# Designing a nanobody against a Parapedobacter ferredoxin subunit

The target is a Parapedobacter protein described as the ferredoxin subunit of a nitrite reductase or a ring-hydroxylating dioxygenase. The sequence used may cover just one domain.

Target sequence: MKKAVTYLFAFTAFLVPVSCKKGGCNVVDYRPFNTTISLVEFSELLLLMQPVALGAERGGIAGLIVMQVSDREYVAFDRCSTVNPGKRCAVELEGDGPVAVDPCSGAKYILTNGSPSAIAECPLRPYYVRRNGDILIVSN

Starting nanobody: QVQLQESGGGLVQAGGSLRLSCAVSGIKISNYLMYWYRQAPGKQRELVAIILPDGETLYADSAKGRFTISRDNTKNTVYLQMDNLKPEDTAVYYCNARDPYGDYWGQGTQVTVSS

This is the structural model for those sequences.
């Protein structure tokens, strides 16, 4: 009887994680872009877990954060905070770790996958990124 | 203590060649991004070439086709072979080693290319 109850509760709760809030997490506006980033200019991106923050002139709503997460595999995110995204407050790199902070709300994000770690309910909006020789190509 | 010591600079006529060396102690160069930078008088320091831990090489546009970065891991030394030198290559050349925790610079070596 104890095993059956534990199995049922653990099976149900663990296999169906809580999704994002009502209306989903598509809260950052869409703006088409395709940009290139020089790995010669931004050589930090040749190191694992060394993020680079770029301005909105390079793409996205509030700019881009790009980081190498494993050998030649990259992540890219819009810097637009997901807390009150209409304000388009740009998240900033925080400290030595791969963490970004929204200076407007104090929301924090883990840059390995964009997940919120404080205040925010939705992750940062991700973008496609691939390496081609000495450049990265980042797009939506 | 980490030390980077550049050598091989000097005066050379346009069209000539030089080979710069960067002898490194206190770290293994195979664990670092190794860079050559240069700085001409009154100009900002600019990147020339990079060699990655896996041996991949990257070059600034000004260096492509004329300069070659290489290393000898057993001597813990990085090289910059500079061919077809031009007066605009005149600068102090710096060796740099970088990883997530460290950023180490040499003192530089002067390269002067006369017309």
């Amino acid at each position: 009887m104890k095993k059956a109850v534990t199995y049922l509760f653990a099976f149900t709760a663990f296999l169906v994680p809580v999704s994002c809030k009502k209306g989903g997490c598509n809260v950052v506006d869409y703006r088409p872009f395709n940009t290139t980033i020089s790995l010669v200019e931004f050589s930090e991106l040749l190191l694992l877990m060394q993020p680079v923050a770029l301005g909105a002139e390079r793409g996205g709503i509030a700019g881009l954060i790009v980081m190498q997460v494993s050998d030649r595999e990259y992540v890219a995110f819009d810097r637009c905070s997901t807390v009150n995204p209409g304000k388009r407050c740009a998240v900033e790199l925080e400290g030595d770790g791969p963490v970004a902070v929204d200076p407007c709300s104090g929301a924090k994000y883990i840059l390995t996958n964009g997940s919120p770690s404080a205040i925010a309910e939705c992750p940062l909006r991700p973008y496609y990124v691939r390496r081609n020789g000495d450049i990265l190509i980042v797009s939506n | 203590q980490v030390q980077l010591q550049e050598s091989g600079g000097g005066l050379v006529q346009a069209g000539g060649s030089l080979r710069l060396s960067c002898a490194v102690s206190g770290i293994k160069i195979s664990n670092y991004l190794m860079y050559w930078y240069r700085q001409a008088p009154g100009k900002q320091r600019e990147l020339v070439a990079i060699i990655l831990p896996d041996g991949e090489t990257l070059y600034a546009d000004s260096a492509k086709g004329r300069f070659t970065i290489s290393r000898d891991n057993t001597k813990n030394t990085v090289y910059l072979q500079m061919d077809n030198l031009k007066p605009e290559d005149t600068a102090v050349y710096y060796c740099n080693a970088r990883d997530p925790y460290g950023d180490y610079w040499g003192q530089g070596t002067q390269v002067t290319v006369s017309s």

The site on the target includes a helical stretch (Ser43, Glu44, Leu46), loop residues on either side (Leu39, Val40, Leu47, Leu48, Gln50), and a charged region around Arg72, Arg131 and Asp134. All structures and binding changes here come from computation, and none has been observed experimentally.

Numbering runs sequentially along each chain, without an antibody numbering scheme. Every replacement is in the nanobody, and each variant is compared with its parent, the best design so far.

## CDR2 and CDR3 around the target helix

What happens when Leu52Phe in CDR2 is combined with Pro100Gln in CDR3?

Prediction: The variant is predicted to bind much more weakly. In the parent, Leu52 rests against target Leu46, while Pro100 grazes target Leu47, Leu48 and Gln50. The variant has no reliable pose, so its contacts are unknown. A bulkier ring may crowd Leu46, or losing proline may loosen CDR3, but the two effects cannot be separated.

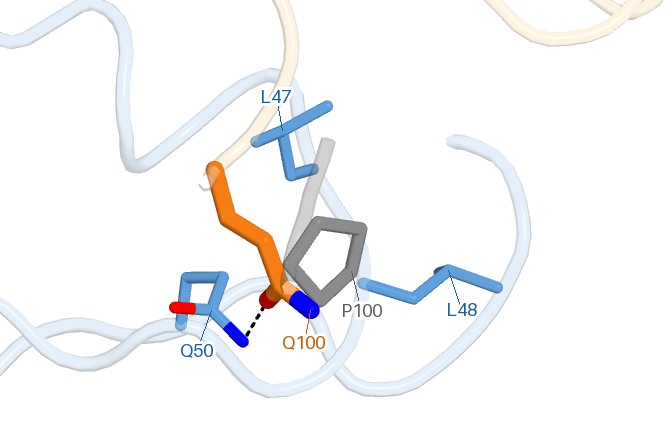
Pro100Gln near target Leu47, Leu48 and Gln50, with the old side chain gray, the new one orange and target residues blue. Throughout, dashed lines are the polar contacts of just the one model drawn; the text follows the consensus of the predictions, so the two can differ.

How does Tyr59Asp in CDR2 affect the complex?

Prediction: It is predicted to destabilize the complex greatly, leaving no dependable pose. Tyr59 only brushes target Val40, which hardly explains so large a loss. The aromatic ring may help support the nanobody's own structure in a way a small acid cannot.

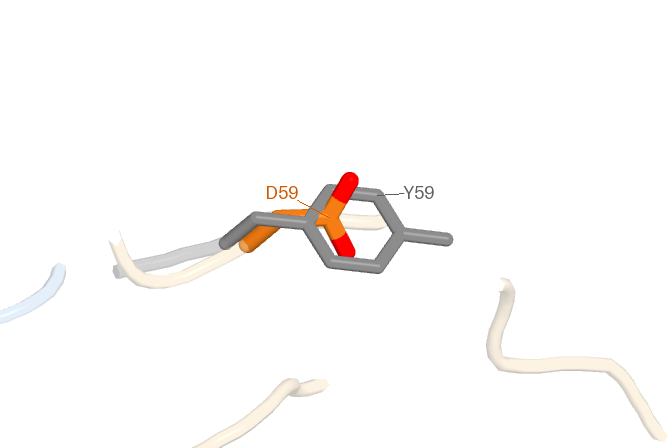
Tyr59Asp, with no target residue close enough to be drawn.

What does reversing a CDR3 charge with Asp103Arg do?

Prediction: Predicted affinity is higher, and this variant becomes the parent. Asp103 has no lasting contact with the target, and Arg103 only skims target Ser43. Nearby, however, the nanobody's Arg98 gains contact with target Glu44. The benefit may be indirect: removing an acid could free Arg98 to approach the glutamate, and added positive charge could suit that surface.

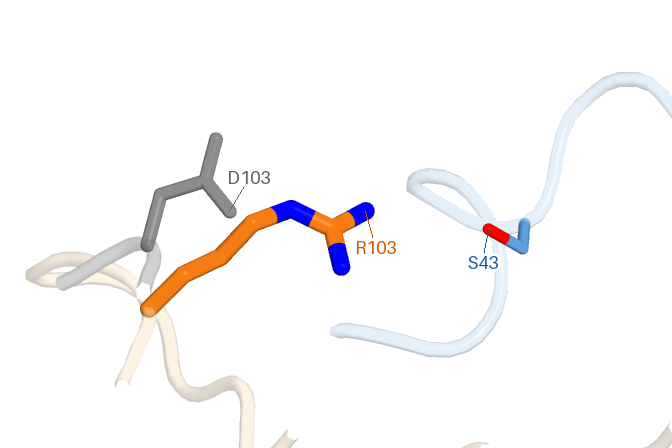
Asp103Arg beside target Ser43.

How does the new parent respond to Tyr59Trp together with Arg98Glu?

Prediction: The pair is predicted to be very harmful. Tyr59 lies at the margin near target Val40, whereas Arg98 lies against target Glu44 and Leu47. No trustworthy pose emerges for the variant. Glutamate at 98 could be repelled by Glu44, though the larger ring at 59 may also contribute.

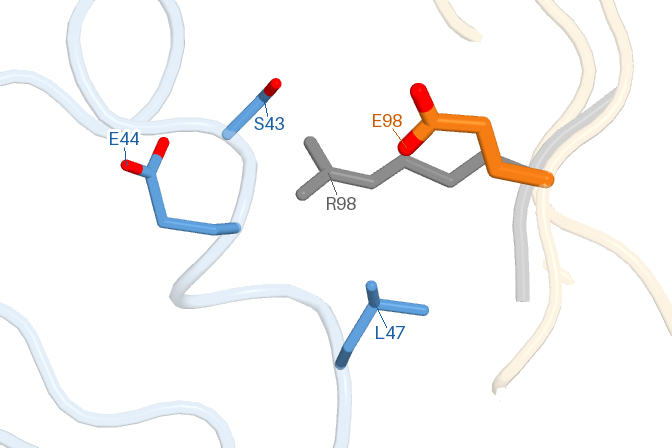
Arg98Glu near target Ser43, Glu44 and Leu47, with the variant laid onto the parent's pose.

## Between the target's hydrophobic patch and Asp134

What is the effect of Leu58Lys in CDR2?

Prediction: Binding is predicted to be much weaker, and the complex cannot be placed with confidence. Leu58 sits against target Leu46 and Asp134. Although lysine could in principle pair with the aspartate, it would also bring a charge next to Leu46 and close to target Arg131. The position probably needs nonpolar contact more than an ion pair.

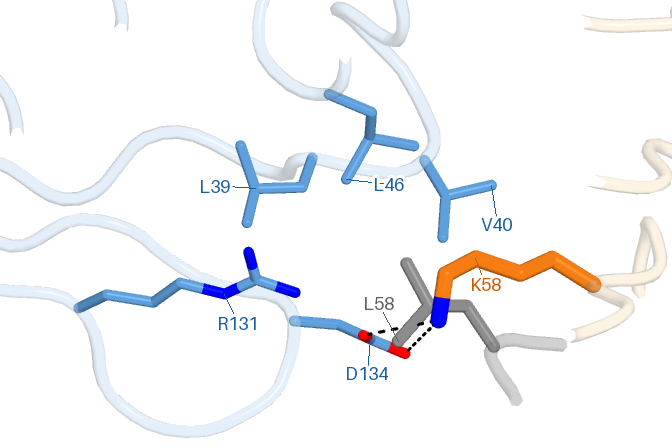
Leu58Lys among target Leu39, Val40, Leu46, Arg131 and Asp134.

What about Leu58Met paired with Pro100Val?

Prediction: This variant is predicted to bind much more tightly and takes over as the parent. Met58 keeps leucine's contacts with target Leu46 and Asp134 and also reaches target Leu39 and Val40. Val100, like proline, only grazes target Leu47, Leu48 and Gln50. The contacts suggest that flexible, unbranched methionine fills this hydrophobic patch more fully, but valine may share the credit.

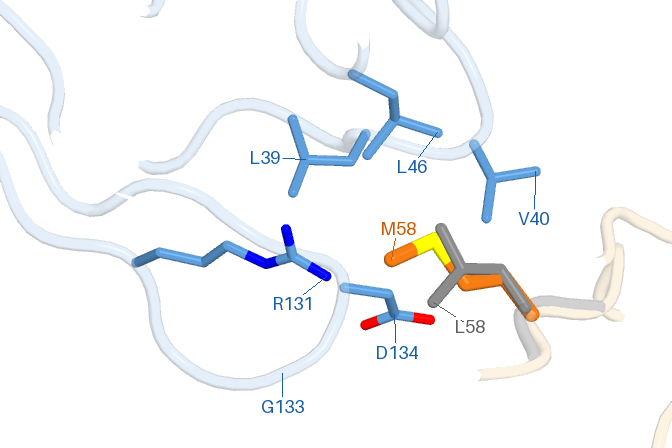
Leu58Met among target Leu39, Val40, Leu46, Arg131 and Asp134.

## Along the target helix

How do Tyr35Asp in CDR1 and Arg98Ile in CDR3 fare together?

Prediction: Predicted affinity is far lower, with no settled pose. In the parent, Tyr35 leans on target Ser43 and hydrogen-bonds to it, and Arg98 meets target Glu44 and Leu47. Aspartate may be too short to stand in for tyrosine, while isoleucine offers no charge to complement Glu44. Either could be responsible.

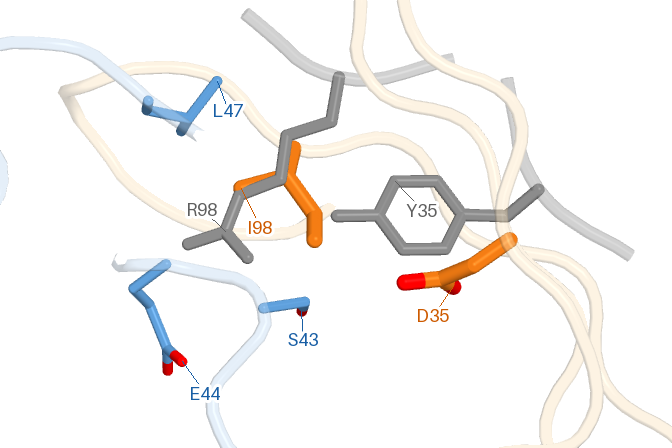
Arg98Ile and Tyr35Asp near target Ser43, Glu44 and Leu47.

What does Arg98Ile do on its own?

Prediction: It is predicted to be very harmful even with Tyr35 intact. Ile98 still touches target Leu47 but loses target Glu44. Hydrophobic contact alone thus seems insufficient, and arginine's length and positive tip probably matter. This replacement could account for the previous loss, so the cost of Tyr35Asp remains unknown.

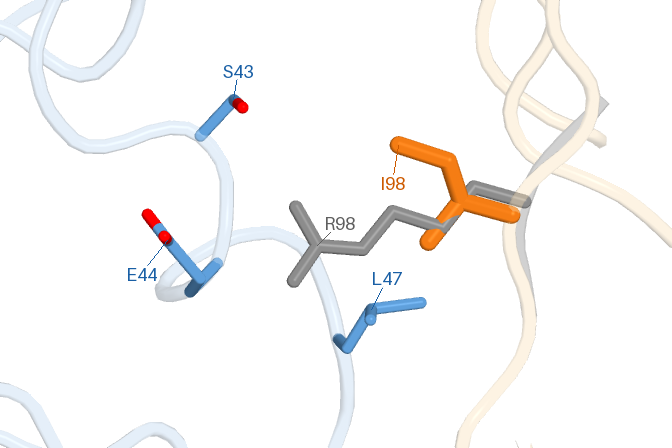
Arg98Ile facing target Ser43, Glu44 and Leu47.

What follows from Ile50Val in CDR2 with Val100Leu in CDR3?

Prediction: Together they are predicted to destabilize the complex strongly, and the pose becomes uncertain. Ile50 presses against target Leu46, so shortening it may leave a gap. Val100 lightly meets target Leu47, Leu48 and Gln50, where a longer leucine might fit poorly. Both replacements preserve hydrophobicity, which points to shape without showing which position is sensitive.

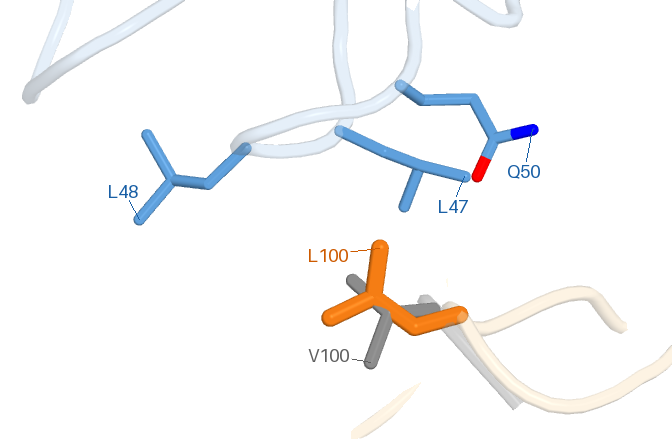
Val100Leu near target Leu47, Leu48 and Gln50.

What happens when Arg103Ala shortens the side chain at 103?

Prediction: The variant is predicted to bind more weakly. The faint contact with target Ser43 disappears, and the nanobody's Arg98 loses target Glu44, although its Val100 settles against target Leu47. Arg98 reaches Glu44 with arginine at 103 but not with aspartate or alanine. This suggests that arginine contributes something beyond the removal of an acid.

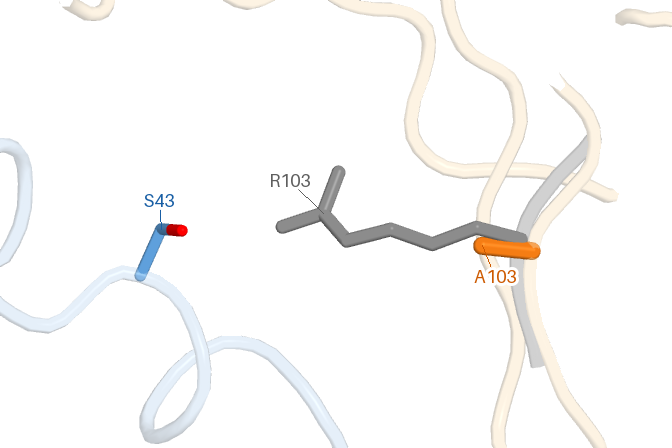
Arg103Ala beside target Ser43.

## CDR1 and CDR2 across the leucines and arginines

How does the complex respond to Leu33Gln in CDR1 plus Glu56Ser in CDR2?

Prediction: Predicted affinity drops steeply, and no credible pose is found. Leu33 covers target Leu46 and Leu47, while Glu56 forms salt bridges with target Arg72 and Arg131. The variant puts a polar amide at a hydrophobic contact and removes a complementary charge. Both are plausible costs, and their shares are unknown.

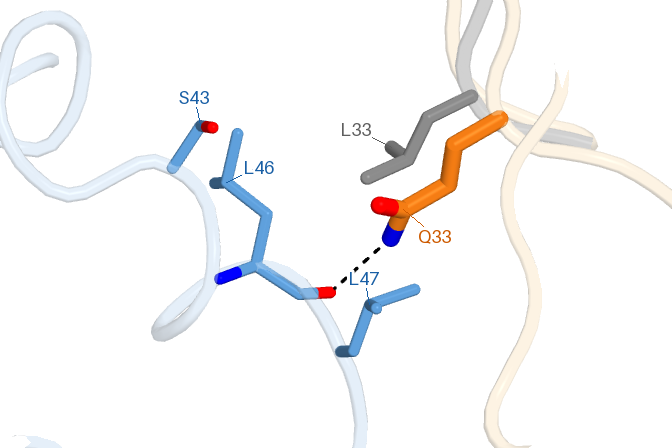
Leu33Gln near target Ser43, Leu46 and Leu47.

What does Leu52Arg change in CDR2?

Prediction: It is predicted to bind much more weakly. Arg52 gives up leucine's contact with target Leu46 and forms a salt bridge with target Asp71, but lies close to target Arg72 and Arg131. Elsewhere, Met58 loses target Leu39 and Arg98 loses target Glu44, while the nanobody's framework Leu47 gains target Val40. Repulsion and lost packing apparently outweigh the new ion pair.

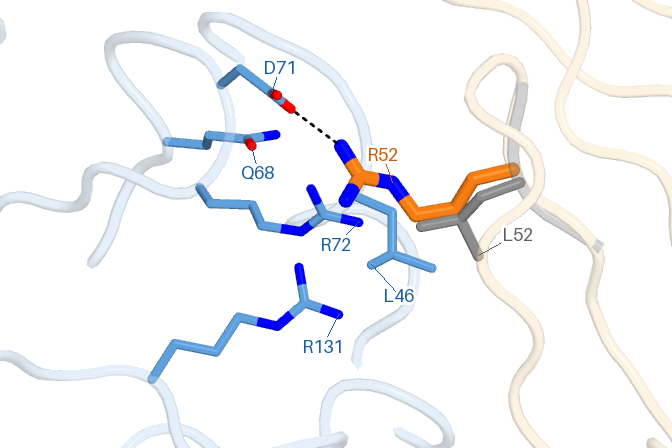
Leu52Arg among target Leu46, Gln68, Asp71, Arg72 and Arg131.

What is the effect of Lys28Thr in CDR1?

Prediction: The replacement is predicted to be harmless, with affinity about the same, and it is not carried forward. Neither lysine nor threonine keeps a contact with the target, which fits a position outside the interface.

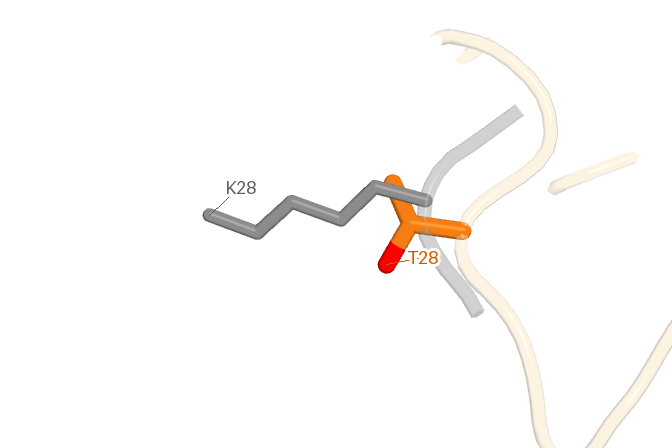
Lys28Thr, with no target residue near enough to show.

What happens with Leu33Val and Met58Leu together?

Prediction: The complex is predicted to be much less stable. Val33 loses target Leu46 and only brushes target Leu47. Leu58 retains target Val40 and Asp134 but not Leu39 or Leu46. The nanobody's framework Leu47 gains target Val40, yet Tyr35 loses its hydrogen bond to target Ser43, and Arg98 parts from target Glu44. Both shorter side chains withdraw from Leu46, so uncovering it is a likely shared cause.

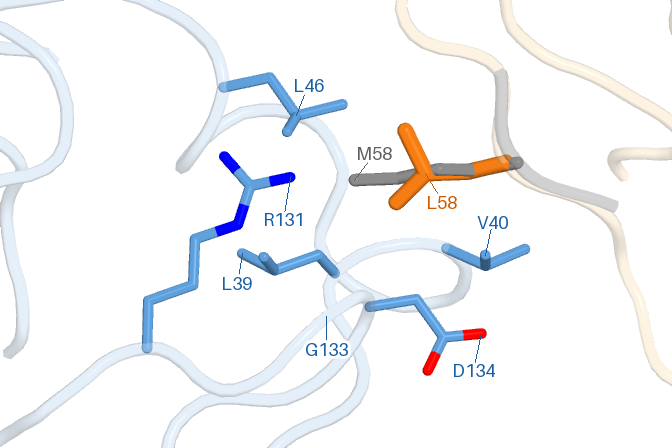
Met58Leu among target Leu39, Val40, Leu46, Arg131 and Asp134.

How does an aromatic ring fare in Met58Tyr?

Prediction: Predicted affinity is much lower, and the pose is unresolved. Met58 fits among target Leu39, Val40, Leu46 and Asp134, a space that may not accept a broad, rigid ring. Taken with the lysine and leucine variants, this suggests a preference for a slender, uncharged side chain.

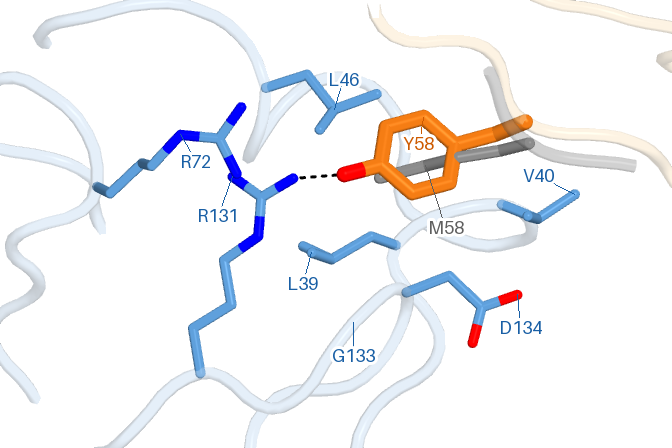
Met58Tyr among target Leu39, Val40, Leu46, Arg72, Arg131 and Asp134.

## CDR3 and the edges of the interface

What comes of Leu33Ile in CDR1 with Asp99Thr in CDR3?

Prediction: The combination is predicted to be very harmful. Ile33 keeps target Leu46 and Leu47, and Thr99 skims target Leu47 as aspartate does. However, the nanobody's Tyr35 loses both its hydrogen bond and its packing with target Ser43, while its framework Leu47 gains target Val40. Altered branching at 33 or a change in CDR3 shape may shift the fit, but neither is tested alone.

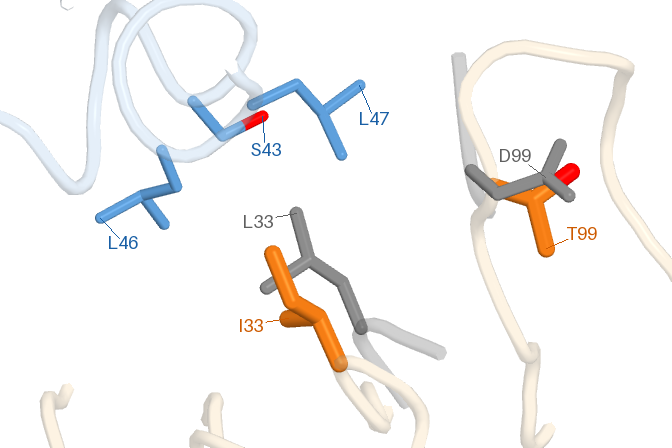
Leu33Ile and Asp99Thr near target Ser43, Leu46 and Leu47.

What does Tyr101Arg do in CDR3?

Prediction: The variant is predicted to bind more tightly and becomes the parent. Neither residue holds a steady contact with the target, so the contacts do not explain the gain. Longer-range electrostatics or a change in loop shape are possibilities.

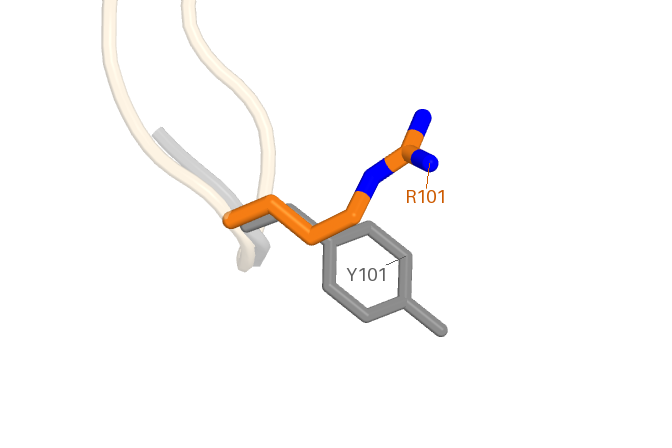
Tyr101Arg, with no target residue within drawing range.

How does Asp54Thr in CDR2 affect binding?

Prediction: Binding is predicted to be far weaker. Asp54 forms a salt bridge with target Arg72, whereas Thr54 has no persistent target contact. With only this position changed, the loss suggests that a neutral hydroxyl cannot substitute for a negative charge opposite the arginine.

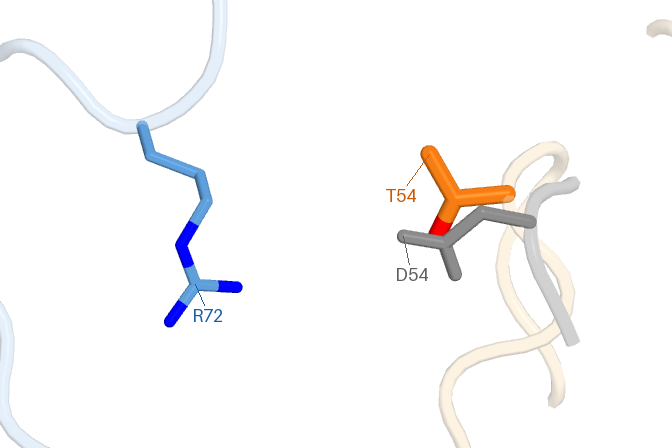
Asp54Thr beside target Arg72.

## The whole interface

The best design carries Leu58Met, Pro100Val, Tyr101Arg and Asp103Arg. It is predicted to bind much more tightly than the starting nanobody, with a confidently modelled interface in which Val100 rests against target Gln50.

Final nanobody: QVQLQESGGGLVQAGGSLRLSCAVSGIKISNYLMYWYRQAPGKQRELVAIILPDGETMYADSAKGRFTISRDNTKNTVYLQMDNLKPEDTAVYYCNARDVRGRYWGQGTQVTVSS

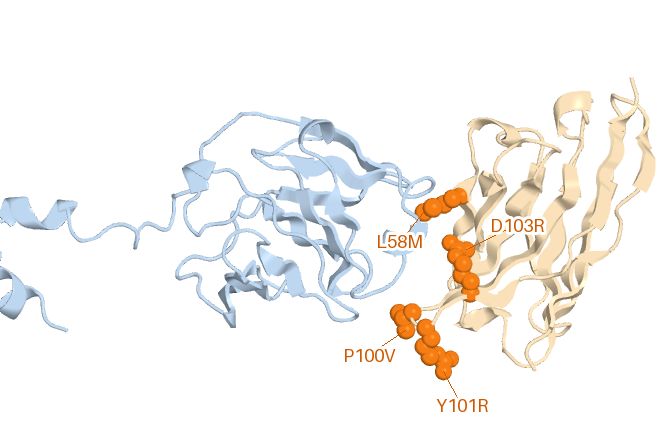
The final complex, with the target pale blue, the nanobody pale orange and side chains that differ from the start as orange spheres.

## What does this target want from a binder?

The predictions favor close-fitting nonpolar side chains around target Leu46, supplied by the nanobody's Leu33, Ile50, Leu52 and Met58. Methionine at 58 extends that cover to target Leu39 and Val40, although its predicted gain comes together with Val100.

Around this center, they favor complementary charges. The nanobody's Asp54 and Glu56 face the target's Arg72 and Arg131 region, and its Arg98 lies against target Glu44. Single replacements support the importance of Asp54 and Arg98. The nanobody's Tyr35 hydrogen bond to target Ser43 and Lys64 salt bridge to target Asp134 complete the modelled interface, though neither is tested alone. Arginines at nanobody positions 101 and 103 are predicted to help despite little or no direct contact.

In the nanobody, the predictions argue against positive charge at 52 or 58, tyrosine at 58, aspartate at 59, and loss of charge at 54 or 98. Even conservative replacements at 33 and 50 call for caution, since every paired variant containing one is predicted to bind much more weakly.